# Reshaping a minibinder against a TerB family tellurite resistance protein

The starting design was a helical minibinder of 81 residues, lying against a helical surface of a TerB family tellurite resistance protein from Bacteroidota. All structures and effects on binding described here were computed, not measured.

Target sequence: MIRKDYIQRYFDELAKVLAAVLQLKNDLKPVEAESKLNDFSIDYLGISFEKILAIKNNLIGYLIKENNFTLDHFKILEDLLYHKHLLNPNDNHLKKITLEVLNHLTENDSDYSLERNNRIKQIIDDNYIENTKN

Starting binder: MTLREKQIKQAKILIDNYKKLFKGIEEEDESLIDEIIEIANAFLNDDIAKYYLEKYLETKRKYYLYKLFIVAFMLSEKVLQ

This is the structural model for those sequences.
């Protein structure tokens, strides 16, 4: 079974969809951008954002146990969530969920990711700036 | 030309042409891919852009070219703000 080639196609399609989402955001078409992100999550991860955002207890454990998420599924989900955050930068629940997935990847991925670390810092700094100014 | 002036110039090109450039990746249009790389060269002070360019040149996988395009687009937006 050639698992690695199959996952590679998923990541190729992910990157293509994210570039299209960025174009739609720039074109001021956020509803279409949201739809593309959600459709990808349903088609490739088997779960909608509505469901993901509604999970109250132990999101990571739920996705592993109920949806059989692997580390690669979490890498896909992280990229989708980050771009959803870019569309909805003031959604604090989404920030929390996005950070939870980012932190899970940092703890469990043996590969260092400069991009992941920068995303964590950016989201934390956004919260910090909002909270500190008098 | 300073680095900042080159970045502003290349950022304007990317923002004005992003649909054409994105389609160039899908169609494997060598001239448009070369244009994306030329734009990305203005942003190699950013470590993420540098990483994705190097990985694309090493592997020729579309994944890295799309990721480079996304990063270059986001850096271009920042420079023009």
């Amino acid at each position: 079974m050639i698992r690695k080639d199959y996952i590679q196609r998923y990541f190729d399609e992910l990157a293509k969809v994210l570039a299209a989402v960025l174009q739609l955001k720039n074109d001021l078409k956020p509803v279409e951008a949201e739809s593309k992100l959600n459709d990808f999550s349903i088609d490739y991860l088997g779960i909608s954002f509505e469901k993901i955002l509604a999970i109250k207890n132990n999101l990571i454990g739920y996705l592993i146990k109920e949806n059989n998420f692997t580390l690669d599924h979490f890498k896909i989900l992280e990229d989708l969530l980050y771009h959803k955050h870019l569309l909805n930068p003031n959604d604090n629940h989404l920030k929390k969920i996005t950070l939870e997935v980012l932190n899970h990847l940092t703890e469990n991925d043996s590969d260092y990711s400069l991009e992941r670390n920068n995303r964590i810092k950016q989201i934390i700094d956004d919260n910090y700036i909002e909270n500190t100014k008098n | 030309m300073t680095l900042r002036e080159k970045q502003i110039k290349q950022a304007k090109i990317l923002i004005d042409n992003y649909k054409k450039l994105f389609k160039g990746i899908e169609e494997e249009d060598e001239s448009l891919i070369d244009e994306i790389i030329e734009i990305a060269n203005a942003f190699l002070n950013d470590d993420i852009a540098k990483y994705y360019l190097e990985k694309y040149l090493e592997t020729k996988r579309k994944y890295y070219l799309y990721k480079l395009f996304i990063v270059a687009f986001m850096l271009s937006e920042k420079v023009l703000q």

The binder's helix 4 formed the centre of the interface, laying Tyr63, Tyr66, Ile70, Phe73 and Met74 along a nonpolar strip that included target Phe11, Ala15, Leu18, Ala19 and Leu22. Helix 1 ran alongside, covering the target from Lys16 to Asp27, while helix 3 reached a patch around target Leu114 and Glu115. Each round began from the best design so far, called the reference.

## Round 1: Ile70Asn

Ile70Asn was predicted to impair binding. The isoleucine on helix 4 had rested against target Leu18, Ala19 and Leu22. Asparagine lost Leu18 and made a hydrogen bond to the backbone of Ala15, probably poor compensation for burying an amide among nonpolar groups. Ile70 stayed.

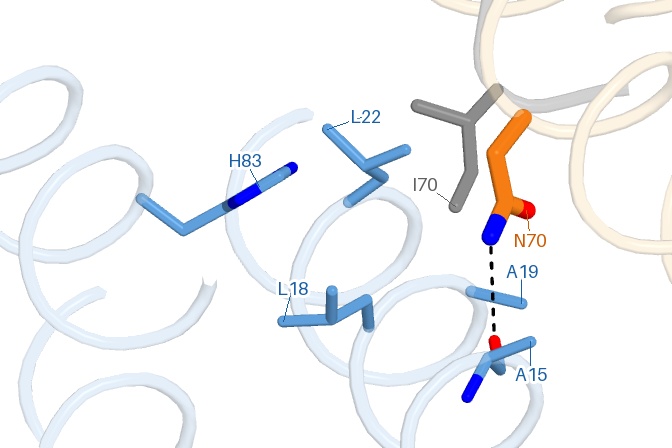
Ile70Asn, with the old side chain gray, the new one orange, and target residues including Ala15, Leu18, Ala19 and Leu22 blue. Each close-up shows one of several predicted models, with close polar atoms joined by dashes; a bond that most other predictions lack is treated as absent in the text.

## Round 2: Ile48Phe/Tyr52Val

Ile48Phe/Tyr52Val left predicted binding about the same and was not kept. On helix 3, Ile48 had touched target Leu114, Glu115 and Asn118, whereas phenylalanine met only Glu115. Valine gave up the tyrosine's hydrogen bond to Glu115. A new contact between binder Phe69 and target Ala19 may have offset these losses.

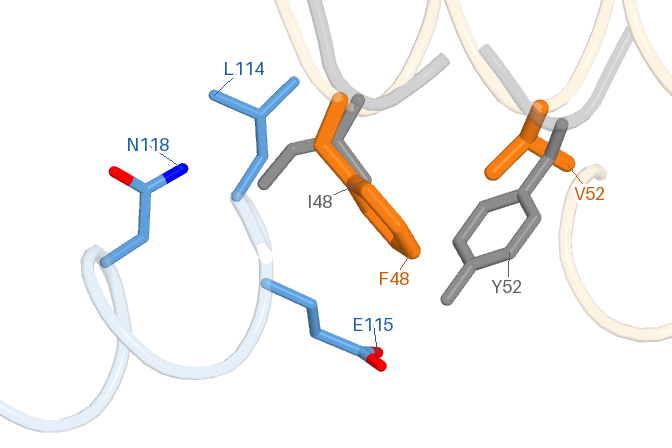
Ile48Phe/Tyr52Val beside target Leu114, Glu115 and Asn118.

## Round 3: Lys19Glu/Ile70Leu

The Lys19Glu/Ile70Leu variant was expected to be a much weaker binder and was dropped. Glutamate on helix 1 broke the salt bridge to target Asp27, while leucine traded target Leu22 for Ala15. Placing an acid near Asp27 was a plausible cost, but neither replacement was tested alone.

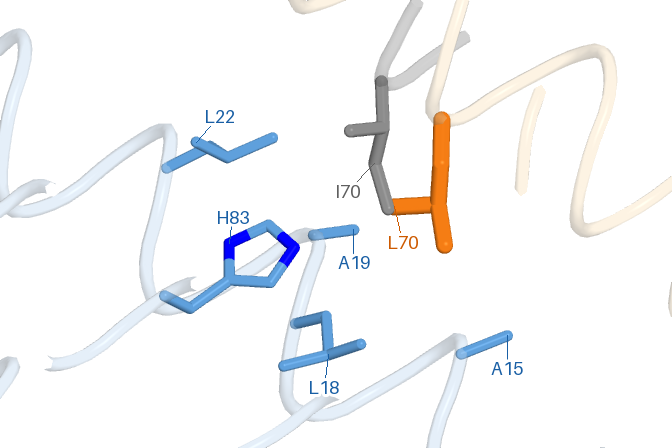
Ile70Leu among target Ala15, Leu18, Ala19 and Leu22.

## Round 4: Arg61Asn/Tyr66Lys

Arg61Asn/Tyr66Lys was expected to reduce affinity. From a binder loop, Arg61 had paired with target Asp12 and hydrogen-bonded to Gln8; asparagine held neither. Lys66 took over the Asp12 bridge but lost the ring's contact with target Lys16. Relocating the charge was apparently not enough, and both replacements were discarded.

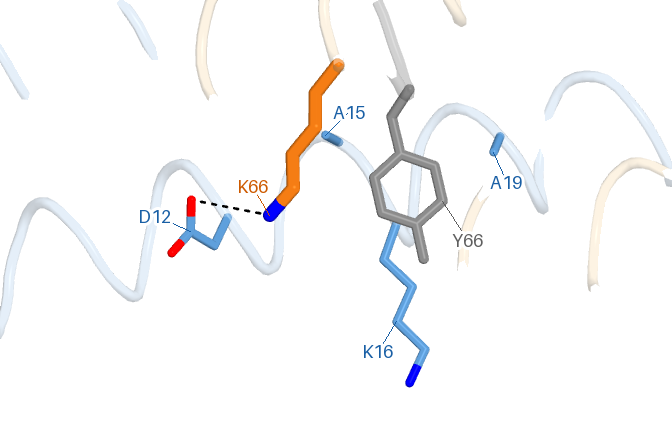
Tyr66Lys near target Asp12, Ala15 and Lys16.

## Round 5: Glu26Ser

With Glu26Ser, the design was predicted to bind more weakly. This helix 1 glutamate had formed a salt bridge with target Lys16. Serine, short and neutral, made no lasting contact, which likely explained the loss. Glu26 remained.

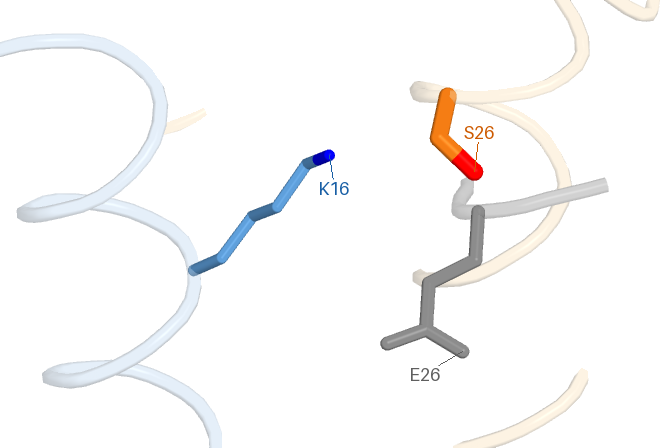
Glu26Ser opposite target Lys16.

## Round 6: Lys67Leu

Lys67Leu was predicted to impair binding severely and was rejected. From helix 4, lysine had bridged target Asp79 and Glu115, despite the positive Arg119 nearby. Leucine touched only Ala15, and binder Tyr52 no longer lay against Glu115. This acidic site seemed to need a positive partner.

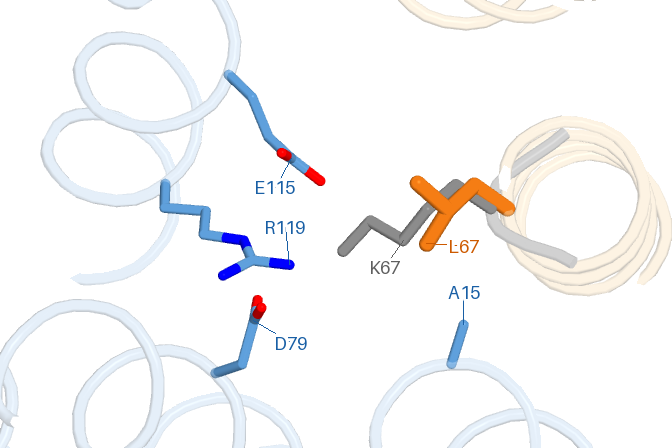
Lys67Leu with target Ala15, Asp79, Glu115 and Arg119.

## Round 7: Ile48Asn

A large reduction in affinity was expected from Ile48Asn, so isoleucine stayed. Asparagine hydrogen-bonded to the backbone of target Glu115 but let go of Leu114 and Asn118. As at binder position 70, a backbone hydrogen bond appeared a poor exchange for nonpolar packing.

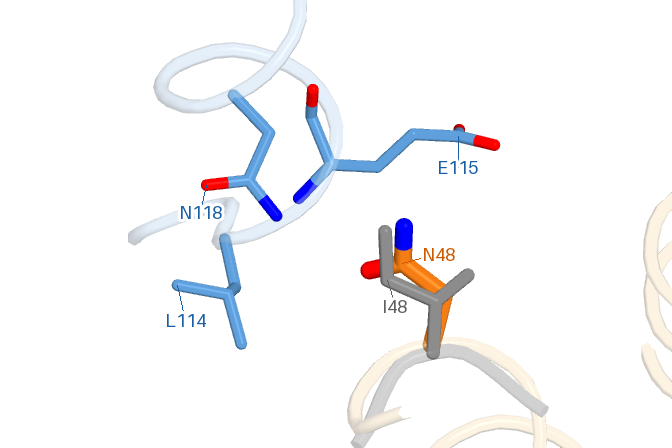
Ile48Asn beside target Leu114, Glu115 and Asn118.

## Round 8: Lys67Arg/Ile70Met

Lys67Arg/Ile70Met was predicted to improve binding and became the reference. Arginine preserved the bridges to target Asp79 and Glu115, while the flexible methionine added Ala15 to Leu18, Ala19 and Leu22. Binder Lys19 also settled against target Gln23. Either replacement, or both, could have supplied the gain.

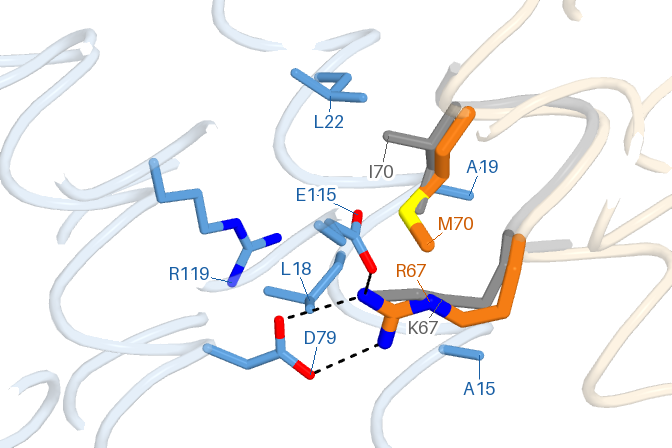
Lys67Arg/Ile70Met with target Ala15, Leu18, Ala19, Leu22, Asp79 and Glu115.

## Round 9: Tyr63Leu

Tyr63Leu was expected to give a weaker binder and was set aside. The helix 4 ring had covered target Phe11, Asp12 and Ala15, which leucine only grazed, presumably for lack of reach. Binder Arg67 also lost its bridge to target Glu115.

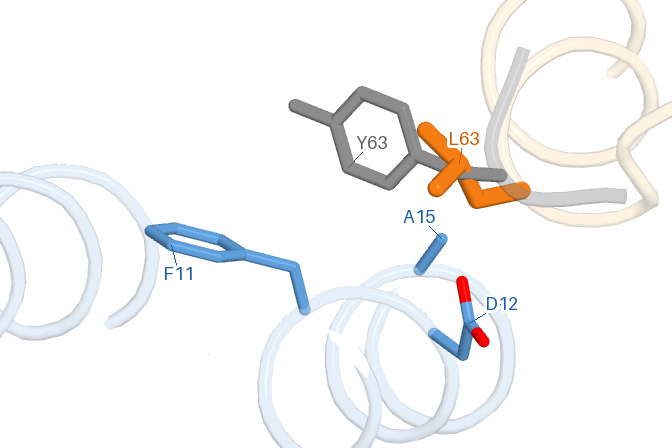
Tyr63Leu facing target Phe11, Asp12 and Ala15.

## Round 10: Tyr52Leu

The Tyr52Leu design was predicted to bind far more weakly, and Tyr52 was retained. Tyrosine had lain against target Glu115 and hydrogen-bonded to it. The variant could not be placed reliably, so its contacts offered no explanation. Valine had been tolerated here alongside Phe48, which argued against blaming the hydroxyl alone.

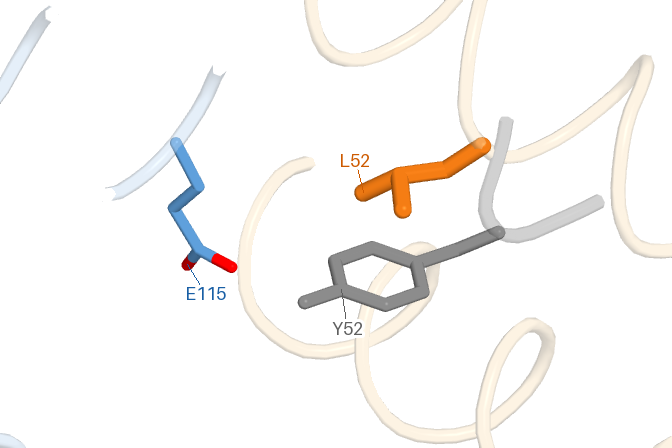
Tyr52Leu with target Glu115.

## Round 11: Gln81Ser

Gln81Ser made no appreciable difference to expected affinity and was not adopted. Neither side chain, at the binder's C-terminus, engaged the target consistently.

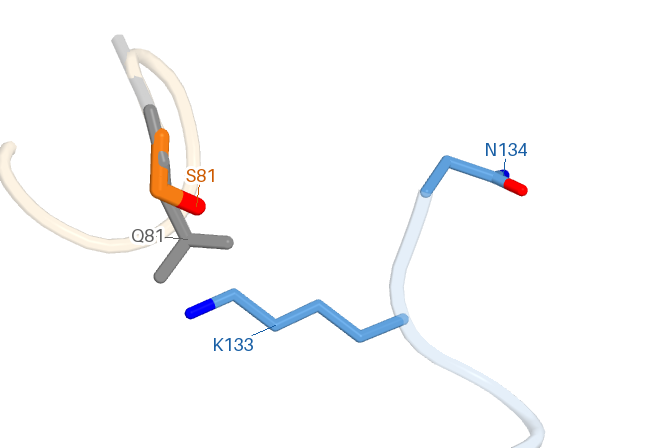
Gln81Ser with target Lys133 and Asn134.

## Round 12: Ile48Val

Ile48Val was expected to enhance affinity and was carried forward. Valine, one carbon smaller, kept target Leu114 and Glu115 but released Asn118. It may have fitted more comfortably while remaining nonpolar, although the contacts alone did not explain the gain.

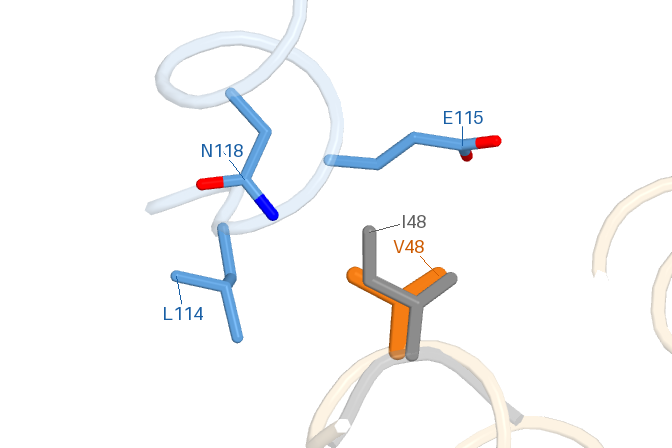
Ile48Val beside target Leu114, Glu115 and Asn118.

## Round 13: Arg67Asp

Arg67Asp was predicted to impair binding greatly, so arginine stayed. It had paired with target Asp79 and Glu115, which would probably repel another carboxylate. That reading agreed with Lys67Leu, though the aspartate variant yielded no dependable bound arrangement to confirm it.

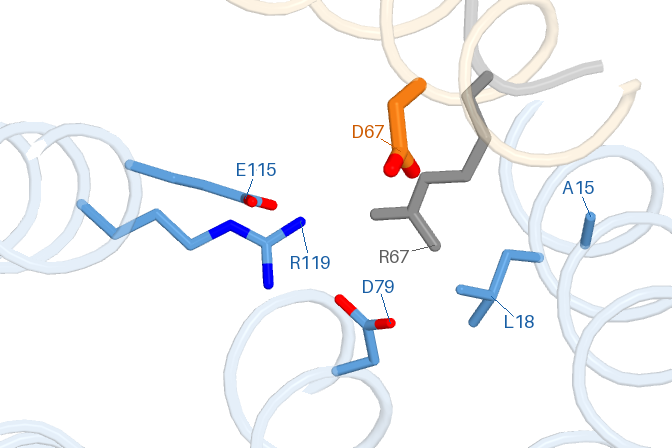
Arg67Asp with target Asp79, Glu115 and Arg119.

## Round 14: Phe22Val/Tyr66Trp

A much weaker binder was expected from Phe22Val/Tyr66Trp, and the pair was dropped. On helix 1, Phe22 had covered target Ala19 and Ala20, but valine lost both. Tryptophan kept target Ala15 and Lys16 and added Ala19, while binder Arg61 lost its Asp12 bridge and Tyr63 left Ala15. A gap at position 22, crowding at 66, or both could have been responsible.

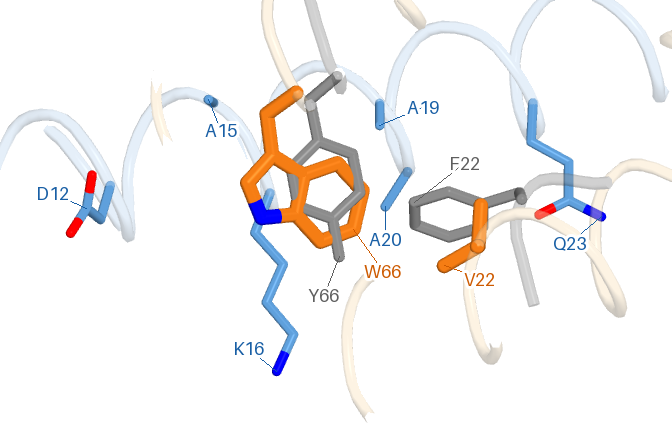
Phe22Val/Tyr66Trp along target Asp12, Ala15, Lys16, Ala19 and Ala20.

## Round 15: Tyr18Phe

Tyr18Phe was expected to reduce affinity sharply and was not kept. In the reference, this helix 1 tyrosine now hydrogen-bonded to the backbone of target Ala19 and leaned on Leu22 and Gln23. Phenylalanine retained only Gln23, suggesting that a polar tip helped anchor this position.

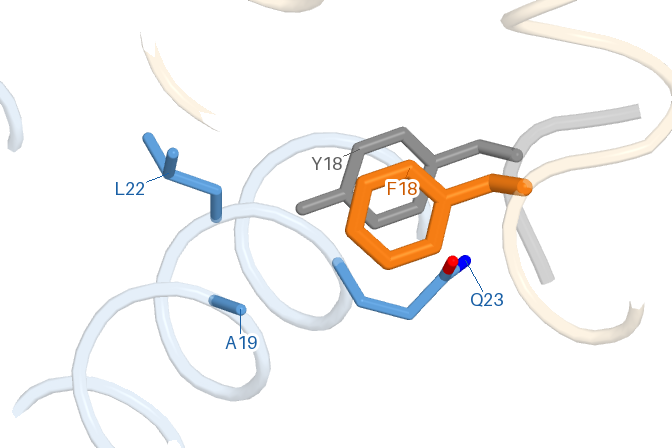
Tyr18Phe near target Ala19, Leu22 and Gln23.

## Round 16: Tyr18Lys

With Tyr18Lys, the design was predicted to bind far more tightly and became the reference. Lysine lay along target Gln23, hydrogen-bonded to Asn26 and formed a salt bridge with Asp27. Binder Lys19 regained its own Asp27 bridge, although binder Glu77 lost one to target Lys25. A flexible, positive donor apparently suited this polar edge better than either ring.

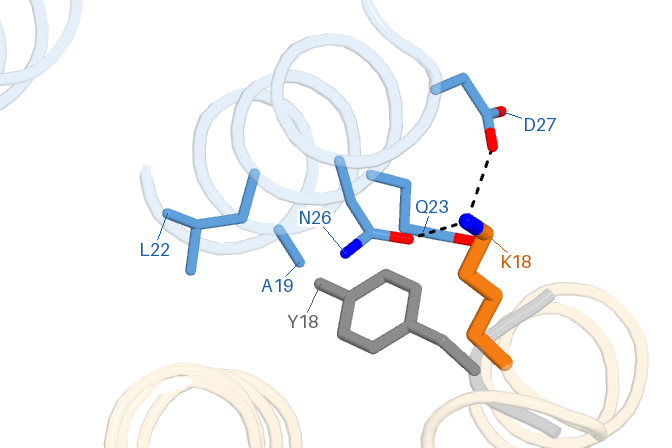
Tyr18Lys near target Gln23, Asn26 and Asp27.

## Round 17: Asp47Met

Predicted binding was essentially unchanged by Asp47Met, and Asp47 remained. Both side chains touched target Leu114 from helix 3, so this contact seemed fairly indifferent to charge.

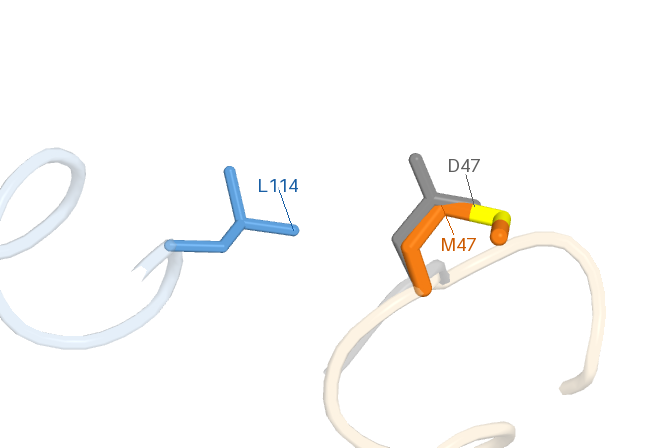
Asp47Met next to target Leu114.

## Round 18: Met70Val

The Met70Val variant was expected to bind about as well as the reference, which kept methionine. Valine held target Leu18, Ala19 and Leu22, and binder Arg67 picked up the contact it lost with Ala15. Nonpolar character seemed to matter more here than length.

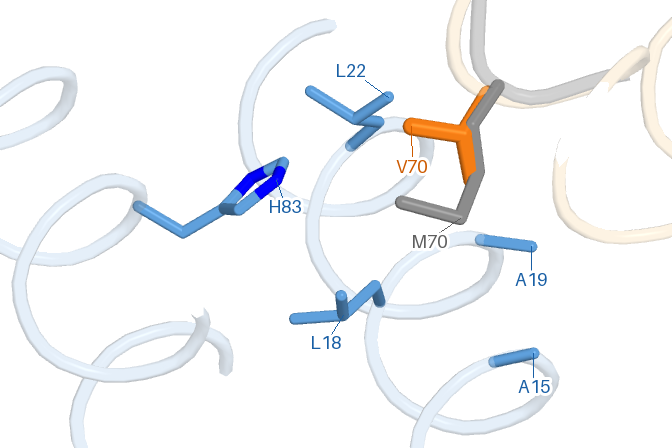
Met70Val among target Ala15, Leu18, Ala19 and Leu22.

## The final design: Tyr18Lys/Ile48Val/Lys67Arg/Ile70Met

The best design emerged from round 16 and was predicted to bind far more tightly than the starting one, with a confidently modelled interface.

Final binder: MTLREKQIKQAKILIDNKKKLFKGIEEEDESLIDEIIEIANAFLNDDVAKYYLEKYLETKRKYYLYRLFMVAFMLSEKVLQ

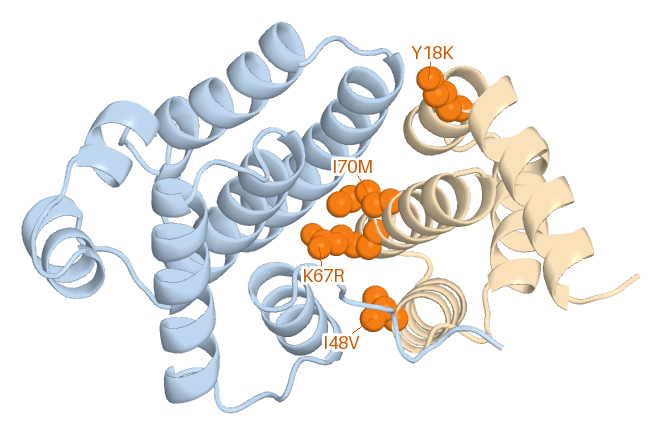
The final complex, with the target pale blue, the binder pale orange and the side chains that differ from the start as orange spheres.

## What this target wants from a binder

The predictions favored a nonpolar centre surrounded by matched charges. Binder position 70 needed a hydrophobic side chain, methionine or valine, against target Leu18, Ala19 and Leu22. Rings at binder positions 22, 63 and 66 covered the adjoining surface, although only Tyr63 was tested alone. Against target Leu114 and Glu115, the preferred combination was a compact Val48 with Tyr52.

Around that centre, the predictions favored binder lysines at 18 and 19 facing target Asp27, a positive residue at 67 facing Asp79 and Glu115, Arg61 facing Asp12, and Glu26 facing Lys16. The evidence for positions 19 and 61 came only from paired replacements. Positions 47 and 81 tolerated the changes tried.

The changes to avoid, by these predictions, were asparagine at 48 or 70, leucine at 52 or 63, phenylalanine at 18, and loss of the complementary charge at 26 or, above all, 67.